What Makes a Better Minibinder for a Methanobrevibacter MarR Regulator

The target is a MarR family transcriptional regulator from Methanobrevibacter.

Target sequence: MKFKRVVEYHGYDRFVEIVYTLHKNTKIYLNRTLSQYNLTGLQTLCLLIMYEQKDISQQELADLLFLTKSAVTQVTKKLEDEEYITKTKSKTDGRQYVLNLTKKGKAIIPKLENILKEWEESIGIDKADNDFIENITELADNSIELNKK

Starting binder: DSAEDRAFALIFVYMAYKKYKEAKKEGKKNKKKLIKRIKVLLVLAILDLLGSLIADILKEIKKKKN

Backbone model:
């Protein structure tokens, strides 16, 4: 019986390829569907965050996105030029600007959320196997146990 | 652009956050279903970041072959 060698290498190359394939195809799909509104993934994320958090500063947005303030300034400048957002001086710190959605910005949020919902349903996230989640959980538990004693 | 690659992982975190807020309002059966979806989305966010890293590594390997 030669079951050990088959099990040992059966899934390794396939896992890396599966992860890369998932990343690449998700990026292609979401970029294509978001482009119908002339939005990138990053621009979409900025709008969604502003919908959840009113009067967010550029620094707060940078912290949430793991970006420099300069990068956030560039992305929000484009959103301001397209009239999706407004930038106004903070009432509590006049040297800071806060960001809010315009009427146009608020109107597009349901459309962006619908794209995300349709992707989620189409890829089958609601049908994801409990065994997959349990297997990843086991790896996390083993990692914790490895650090004990 | 690495920021754009990261954006989709963070979008999955956003989707999980929205489901978390919804789950706080739901009965036991619907809450359990939403929690499962939250876990899948967070795993997908991690896998998306890993996939982005793999893409960067493959790009560097190609650059050195030329």
């Amino acid at each position: 019986m030669k079951f050990k060698r088959v099990v040992e290498y059966h899934g390794y190359d396939r896992f890396v390829e599966i992860v890369y394939t998932l990343h690449k195809n998700t990026k292609i799909y979401l970029n294509r569907t978001l482009s119908q509104y002339n939005l990138t993934g990053l621009q979409t994320l900025c709008l969604l965050i502003m919908y959840e958090q009113k009067d967010i500063s550029q620094q707060e947005l940078a912290d949430l996105l793991f970006l420099t303030k300069s990068a956030v300034t560039q992305v929000t400048k484009k959103l301001e030029d397209e009239e999706y957002i407004t930038k106004t001086k903070s009432k509590t710190d006049g040297r800071q600007y806060v960001l809010n959605l315009t009427k146009k910005g608020k109107a597009i949020i349901p459309k962006l959320e619908n794209i995300l919902k349709e992707w989620e349903e189409s890829i089958g996230i609601d049908k994801a196997d409990n065994d997959f989640i349990e297997n990843i959980t086991e790896l996390a538990d083993n990692s914790i146990e490895l650090n004990k004693k | 652009d690495s920021a754009e690659d990261r954006a989709f992982a963070l979008i999955f975190v956003y989707m999980a956050y929205k489901k978390y807020k919804e789950a706080k309002k739901e009965g036991k059966k619907n809450k359990k279903k939403l929690i499962k979806r939250i876990k899948v989305l967070l795993v997908l966010a991690i896998l998306d970041l890993l996939g982005s890293l793999i893409a960067d590594i493959l790009k560097e390997i190609k650059k050195k072959k030329n």

All structures and changes in binding here are computer predictions, not laboratory measurements.

Problem: What happens with K19Q+G51F, one swap in each of the binder's two helices?

Solution: The pair is expected to hurt. In the starting design, the binder's Lys19 forms a salt bridge with target Glu120, while Gly51 only grazes the target's Val19, Tyr20 and His23. Glutamine removes the charge, and phenylalanine may need more room than glycine leaves. The variant cannot be placed reliably on the target, so both explanations are guesses. The starting design stays.

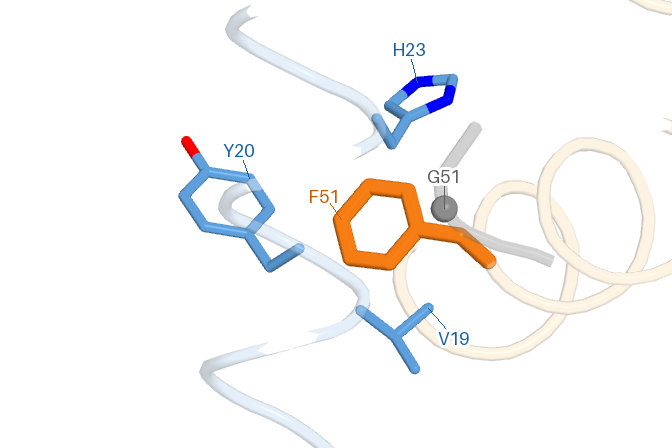
G51F beside target Val19, Tyr20 and His23, with the old side chain in gray, the new one in orange and target residues in blue. Only one of the repeated predictions is pictured each time, with dashes for its possible hydrogen bonds; the text goes by what most predictions agree on, which may be fewer bonds.

Problem: How does K19Y, in the binder's first helix, fare alone?

Solution: Predicted binding is improved. Tyr19 gives up the salt bridge to target Glu120, but hydrogen bonds to that residue and also lies against it. A ring tipped with a hydroxyl can meet both the greasy stem and the polar end of glutamate, which may explain the gain. Nearby, the binder's Met15 shifts from target Trp119 and Glu120 to Lys117. This becomes the best design so far.

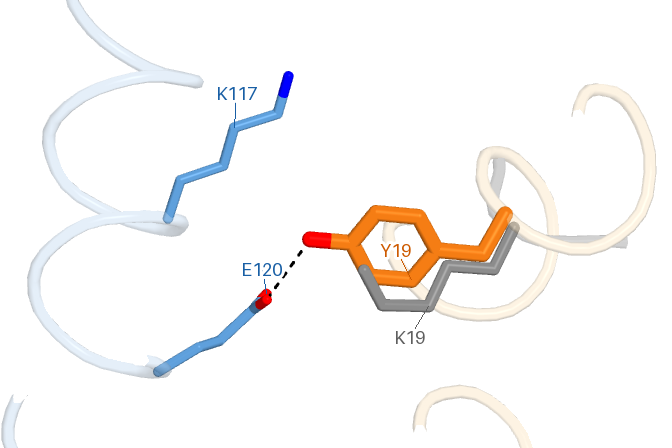
K19Y with target Lys117 and Glu120.

Problem: What about K21N+R37V+D48A, which changes one position in the first helix and two in the second?

Solution: Predicted binding is sharply reduced, and the swaps are dropped. The binder loses the salt bridges from Lys21 to target Glu52 and from Arg37 to target Asp126. Asn21 finds no lasting partner, and Val37 merely rests against Asp126. Ala48 keeps a backbone hydrogen bond to target His23 but lacks the one aspartate's side chain made. Removing positive charges that face acidic residues is a plausible cause, though no swap is tested separately.

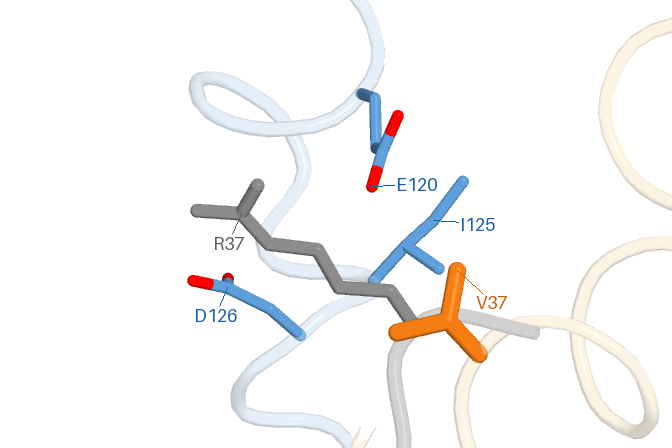
R37V with target Glu120, Ile125 and Asp126.

Problem: Does L44I+I54V, in the binder's second helix, make a difference?

Solution: Predicted binding is essentially unchanged. Leu44 only brushes target Leu22, Trp119 and Ile123, and isoleucine there leans on Ile125. The shorter Val54 keeps target Val16 and Tyr20 but lets go of Val19. Both swaps preserve hydrophobic character, so their effects may be small or may cancel. Neither is carried forward.

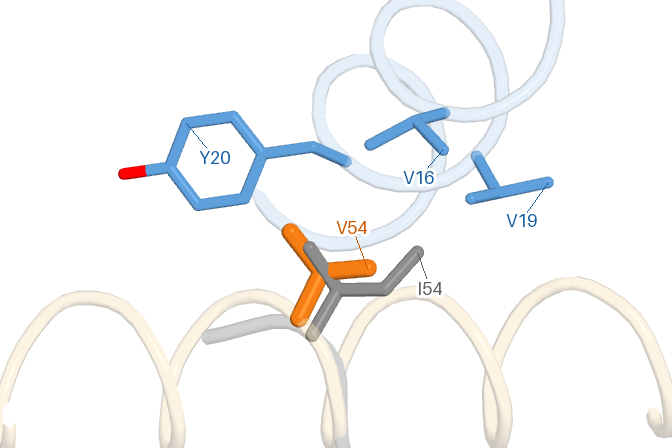
I54V with target Val16, Val19 and Tyr20.

Problem: How does the binder respond to L10M+Y14F+V43I, spread over both helices?

Solution: There is no real change in predicted binding. Met10 covers target Leu45 and Leu65 as leucine did, and Ile43 takes over valine's contacts with target Phe132 and Ile133. Phe14 loses tyrosine's hydrogen bond to target Glu113, but keeps Leu48 and Glu52 and adds Ile49. These sites seem to tolerate similar hydrophobic shapes. The K19Y design remains the best so far.

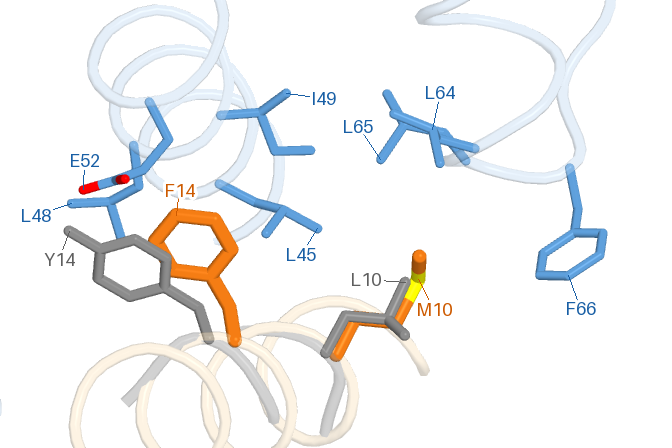
Y14F and L10M with target Leu45, Leu48, Ile49, Glu52 and Leu65.

Problem: What follows from L10E+I11L in the first helix, together with R37L in the second?

Solution: The combination is expected to hurt and is set aside. The binder's Glu10 loses target Leu65 and puts a charge beside Leu45, where oily neighbors offer little to replace the water around it. Leu11 retains target Thr44, Leu45 and Leu116 but misses Gly41. Leu37 trades arginine's salt bridge with target Asp126 for packing against Ile125 and Asp126. Any of these could contribute.

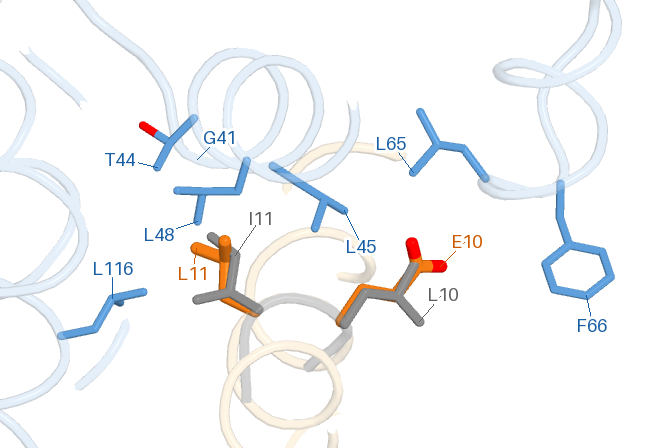
I11L and L10E with target Gly41, Thr44, Leu45, Leu65 and Leu116.

Problem: Where does I11V+V43G, with a smaller side chain in each helix, leave the binder?

Solution: Predicted binding falls. Val11 still reaches target Leu45 and Leu116, but no longer Gly41 or Thr44. Gly43 loses valine's hold on target Phe132 and hardly meets Ile133. Both swaps remove hydrophobic surface, and glycine also tends to destabilize helices, so either may be responsible. Neither is kept.

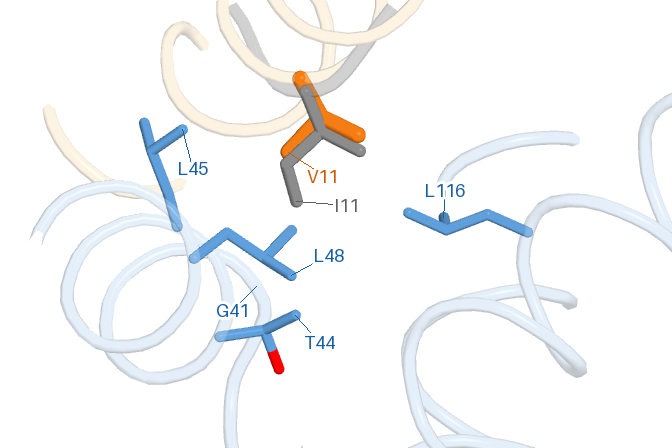
I11V with target Gly41, Thr44, Leu45 and Leu116.

Problem: What is the effect of D5H+L10S in the first helix, combined with L44N in the second?

Solution: This variant is expected to hurt badly, and it has no dependable position on the target. The binder's Asp5 had paired with target Lys27, a salt bridge histidine cannot reproduce. Leu10 had covered target Leu45 and Leu65, and Leu44 sat near hydrophobic residues too. Small polar replacements probably suit those surroundings poorly, but there are no new contacts to check. The K19Y design stands.

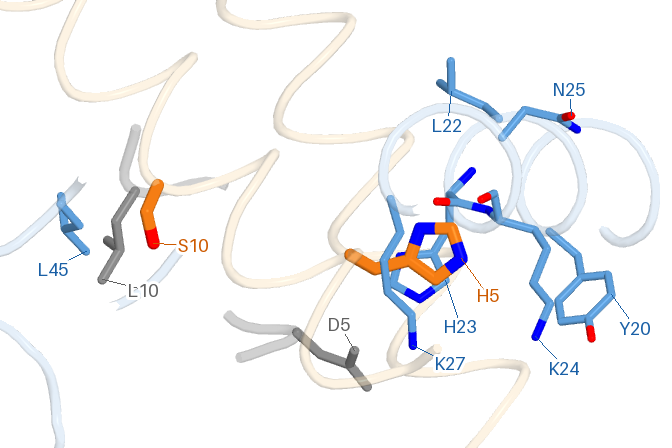
L10S and D5H, with the variant laid onto the earlier design's pose, near target His23, Lys27 and Leu45.

Problem: What does I54A do by itself, toward the end of the second helix?

Solution: Predicted binding is reduced, so isoleucine stays. The binder's Ile54 spans target Val16, Val19 and Tyr20, whereas alanine reaches only Tyr20. Binder Leu58 picks up Val16, apparently without making up the loss. Since valine was tolerated at position 54 alongside L44I, this patch seems to need more hydrophobic bulk than a methyl group supplies.

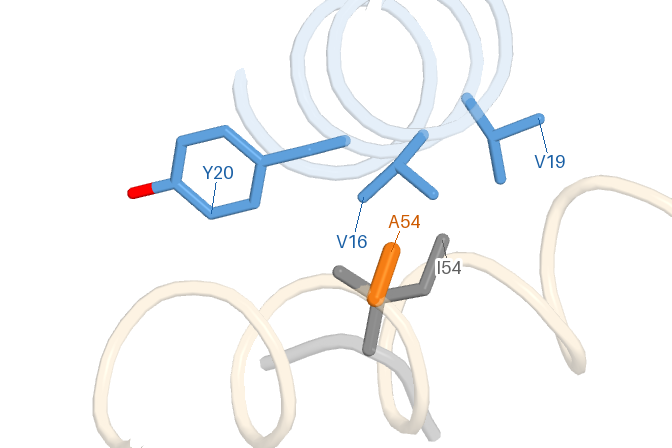
I54A with target Val16, Val19 and Tyr20.

Problem: And L44Y+D48V, a turn apart on the binder's second helix?

Solution: These swaps are expected to help. Where Leu44 made only glancing contact, tyrosine settles against target Leu22, Thr26, Trp119 and Ile123 and hydrogen bonds to Thr26. Its ring appears to fill space that leucine left open. Val48 keeps the backbone hydrogen bond to target His23 while giving up aspartate's side-chain bond. The contacts point toward tyrosine, but this variant cannot divide the credit. Both swaps join K19Y in the best design so far.

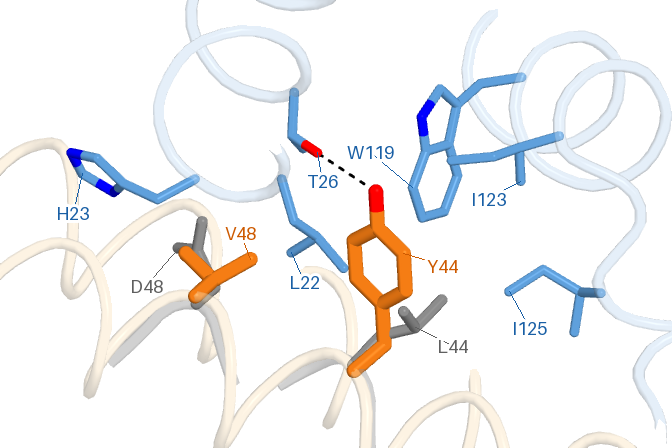
L44Y and D48V with target Leu22, His23, Thr26, Trp119 and Ile123.

Problem: What comes of E4Q+K36T, near the start of each binder helix?

Solution: Predicted binding drops, and the pair is left behind. The binder's Glu4 hydrogen bonds to target Thr40 and the backbone of Gly41 and Leu42, while Gln4 keeps only the bond to Leu42. These target residues sit at the start of a helix, where exposed backbone NH groups often favor a negative charge. Thr36 also loses lysine's hydrogen bond to the backbone of target Ala128, so the cost may come from either site.

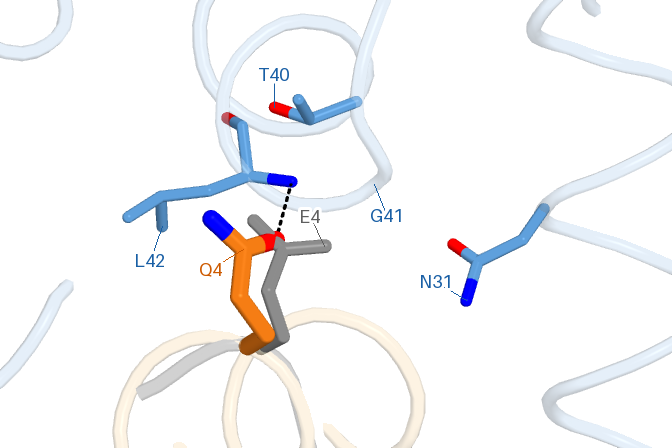
E4Q with target Thr40, Gly41 and Leu42.

Problem: How does A7M+L50Y, with a larger side chain in each helix, turn out?

Solution: The predicted loss of binding is large, and no trustworthy complex emerges. Before the swaps, the binder's Ala7 lies against target Leu42, and Leu50 against target Phe15 and Val19. Extra bulk at sites already in contact could push the partners apart, though neither swap can be singled out. Both are discarded.

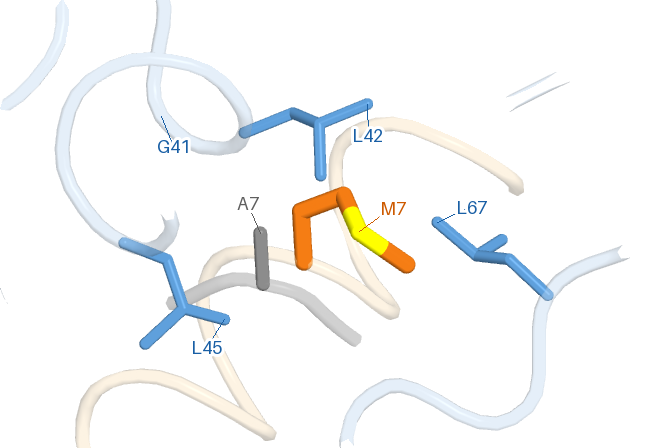
A7M with target Gly41, Leu42, Leu45 and Leu67.

Problem: What happens when Y19F+A55E changes one residue in each binder helix?

Solution: It is expected to hurt. Phe19 still lies against target Glu120 but has no hydroxyl to bond with it. Glu55 keeps alanine's contact with target Tyr20 and adds a hydrogen bond to His23 and a salt bridge to Lys27. The missing hydroxyl may matter, or those new polar contacts may not repay the cost of shedding water. The contacts alone do not settle it, and Tyr19 and Ala55 stay.

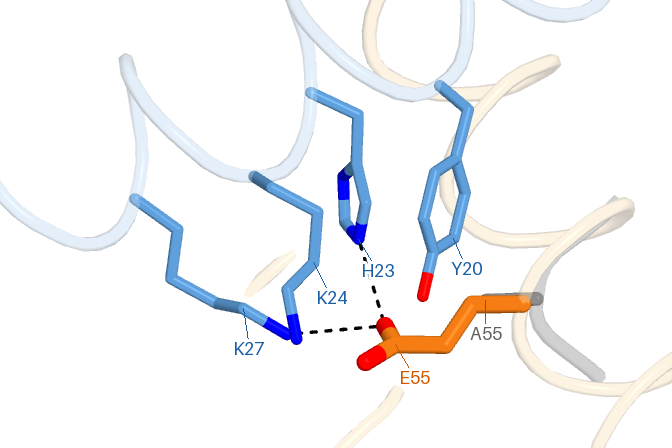
A55E with target Tyr20, His23 and Lys27.

Problem: What about A7S+L10F+I11M, clustered on the binder's first helix?

Solution: Predicted binding improves. Ser7 extends alanine's contact with target Leu42 to Gly41 and Leu45, and hydrogen bonds to the Leu42 backbone. Phe10 keeps target Leu45 and Phe66 but releases Leu65. Flexible Met11 gives up target Leu45 and reaches Leu34, retaining Gly41, Thr44 and Leu116. The trio may fit this largely hydrophobic surface better as a unit, and no member can claim the gain alone. All three enter the best design so far.

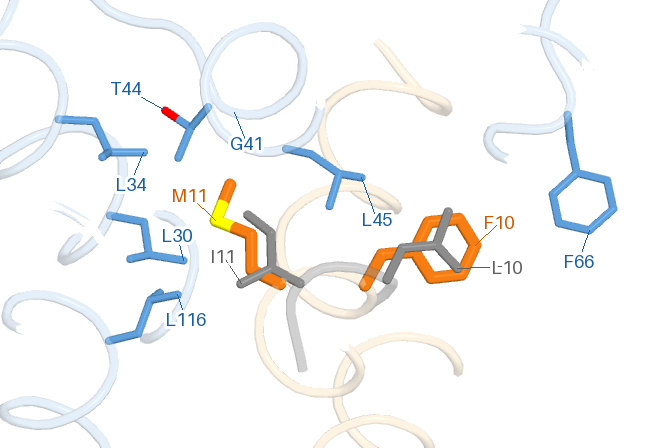
I11M and L10F with target Leu34, Gly41, Thr44, Leu45, Phe66 and Leu116.

Problem: What does Y44L, restoring the second helix's original leucine, do?

Solution: The reversal is expected to hurt. In the best design so far, Tyr44 nestles against target Leu22, Ile123 and Ile125 and hydrogen bonds to Thr26 and Trp119. Leucine keeps only Leu22. This single swap shows that tyrosine itself contributes to predicted binding, probably through some mix of reach and hydrogen bonding. Tyr44 is retained.

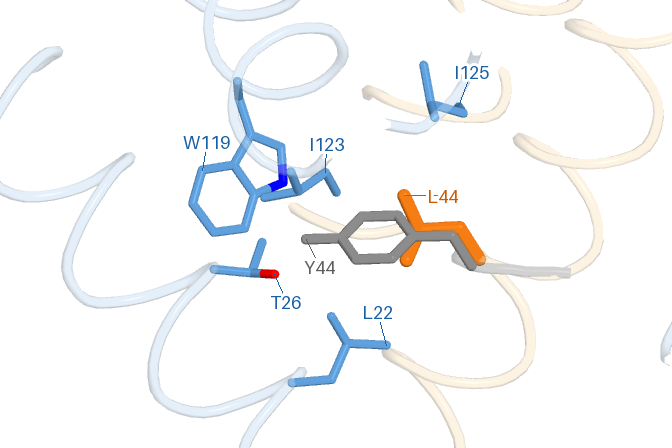
Y44L with target Leu22, Thr26, Trp119, Ile123 and Ile125.

Problem: How does M11L+Y19S, both in the first helix, compare?

Solution: Predicted binding is reduced. The binder's Leu11 picks up target Leu45 but loses Leu34 and Gly41. Ser19 has a hydroxyl, yet seems too short to bring it to target Glu120, and makes no persistent contact. Either loss could explain the result, and the best design so far keeps Met11 and Tyr19.

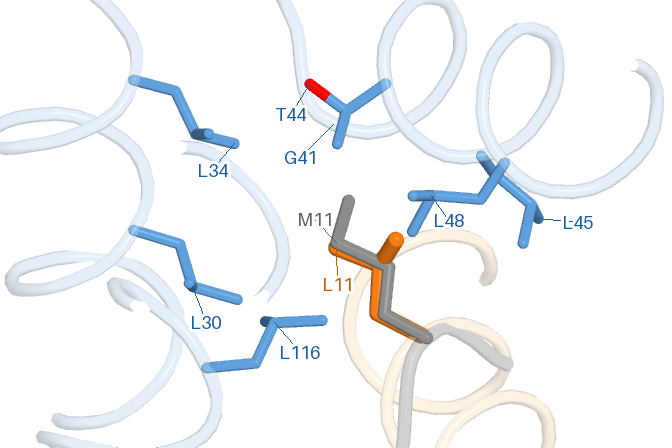
M11L with target Leu34, Gly41, Thr44, Leu45 and Leu116.

Problem: What is the effect of Y44S+L50G on the binder's second helix?

Solution: Predicted binding falls steeply, leaving the binder's placement uncertain. Serine is unlikely to span Tyr44's pocket among target Leu22, Thr26, Trp119 and Ile123. Glycine removes the side chain that covered target Phe15 and Val19. Stripping both from one helix probably leaves too little to hold it, and neither swap is adopted.

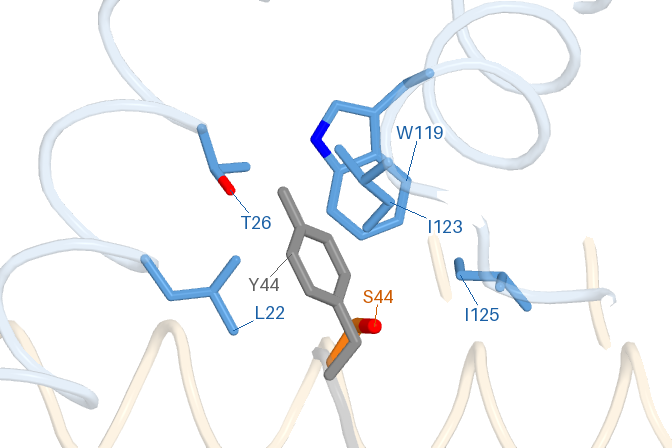
Y44S with target Leu22, Thr26, Trp119, Ile123 and Ile125.

The best design overall carries A7S+L10F+I11M+K19Y+L44Y+D48V. Its modelled interface is confident, and its predicted binding is far better than that of the start.

Final binder: DSAEDRSFAFMFVYMAYKYYKEAKKEGKKNKKKLIKRIKVLLVYAILVLLGSLIADILKEIKKKKN

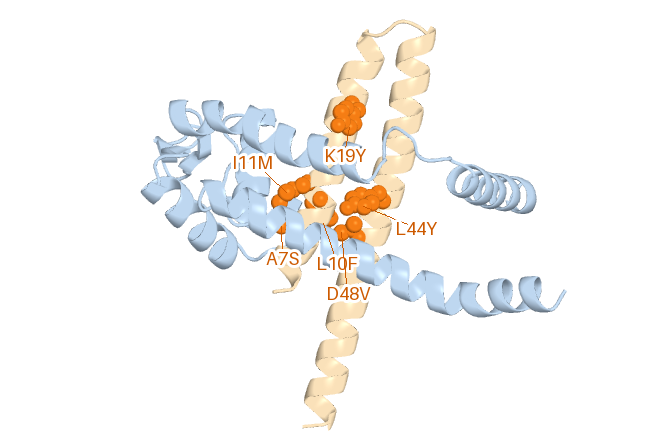
The whole final complex, with the target in pale blue, the binder in pale orange and side chains that differ from the start as orange spheres.

The predictions favor hydrophobic coverage from both binder helices. On the first, Phe8, Phe10, Met11, Phe12, Tyr14 and Met15 cover a target surface that includes Leu30, Leu34, Leu45, Leu48, Phe66 and Leu116, with small Ser7 beside target Leu42. On the second, medium-sized hydrophobic side chains suit positions 40 and 43, near target Ile125, Phe132 and Ile133, and positions 48, 50 and 54, along target Phe15, Val16, Val19 and Leu22.

The clearest preferences, each backed by a single swap, are tyrosine at binder position 19 against target Glu120, tyrosine at 44 reaching target Thr26 and Trp119, and more bulk than alanine at 54. With less certainty, the predictions also favor keeping the binder's Glu4 by the backbone of target Gly41 and Leu42, Asp5 by target Lys27, and Lys18, Lys21 and Arg37 opposite the target's acidic residues.

They argue against polar side chains at binder position 10, small ones at 43, 44 and 50, and large additions at 7, 50 and 51. Those warnings come from combined swaps, so they are less firm for any one position.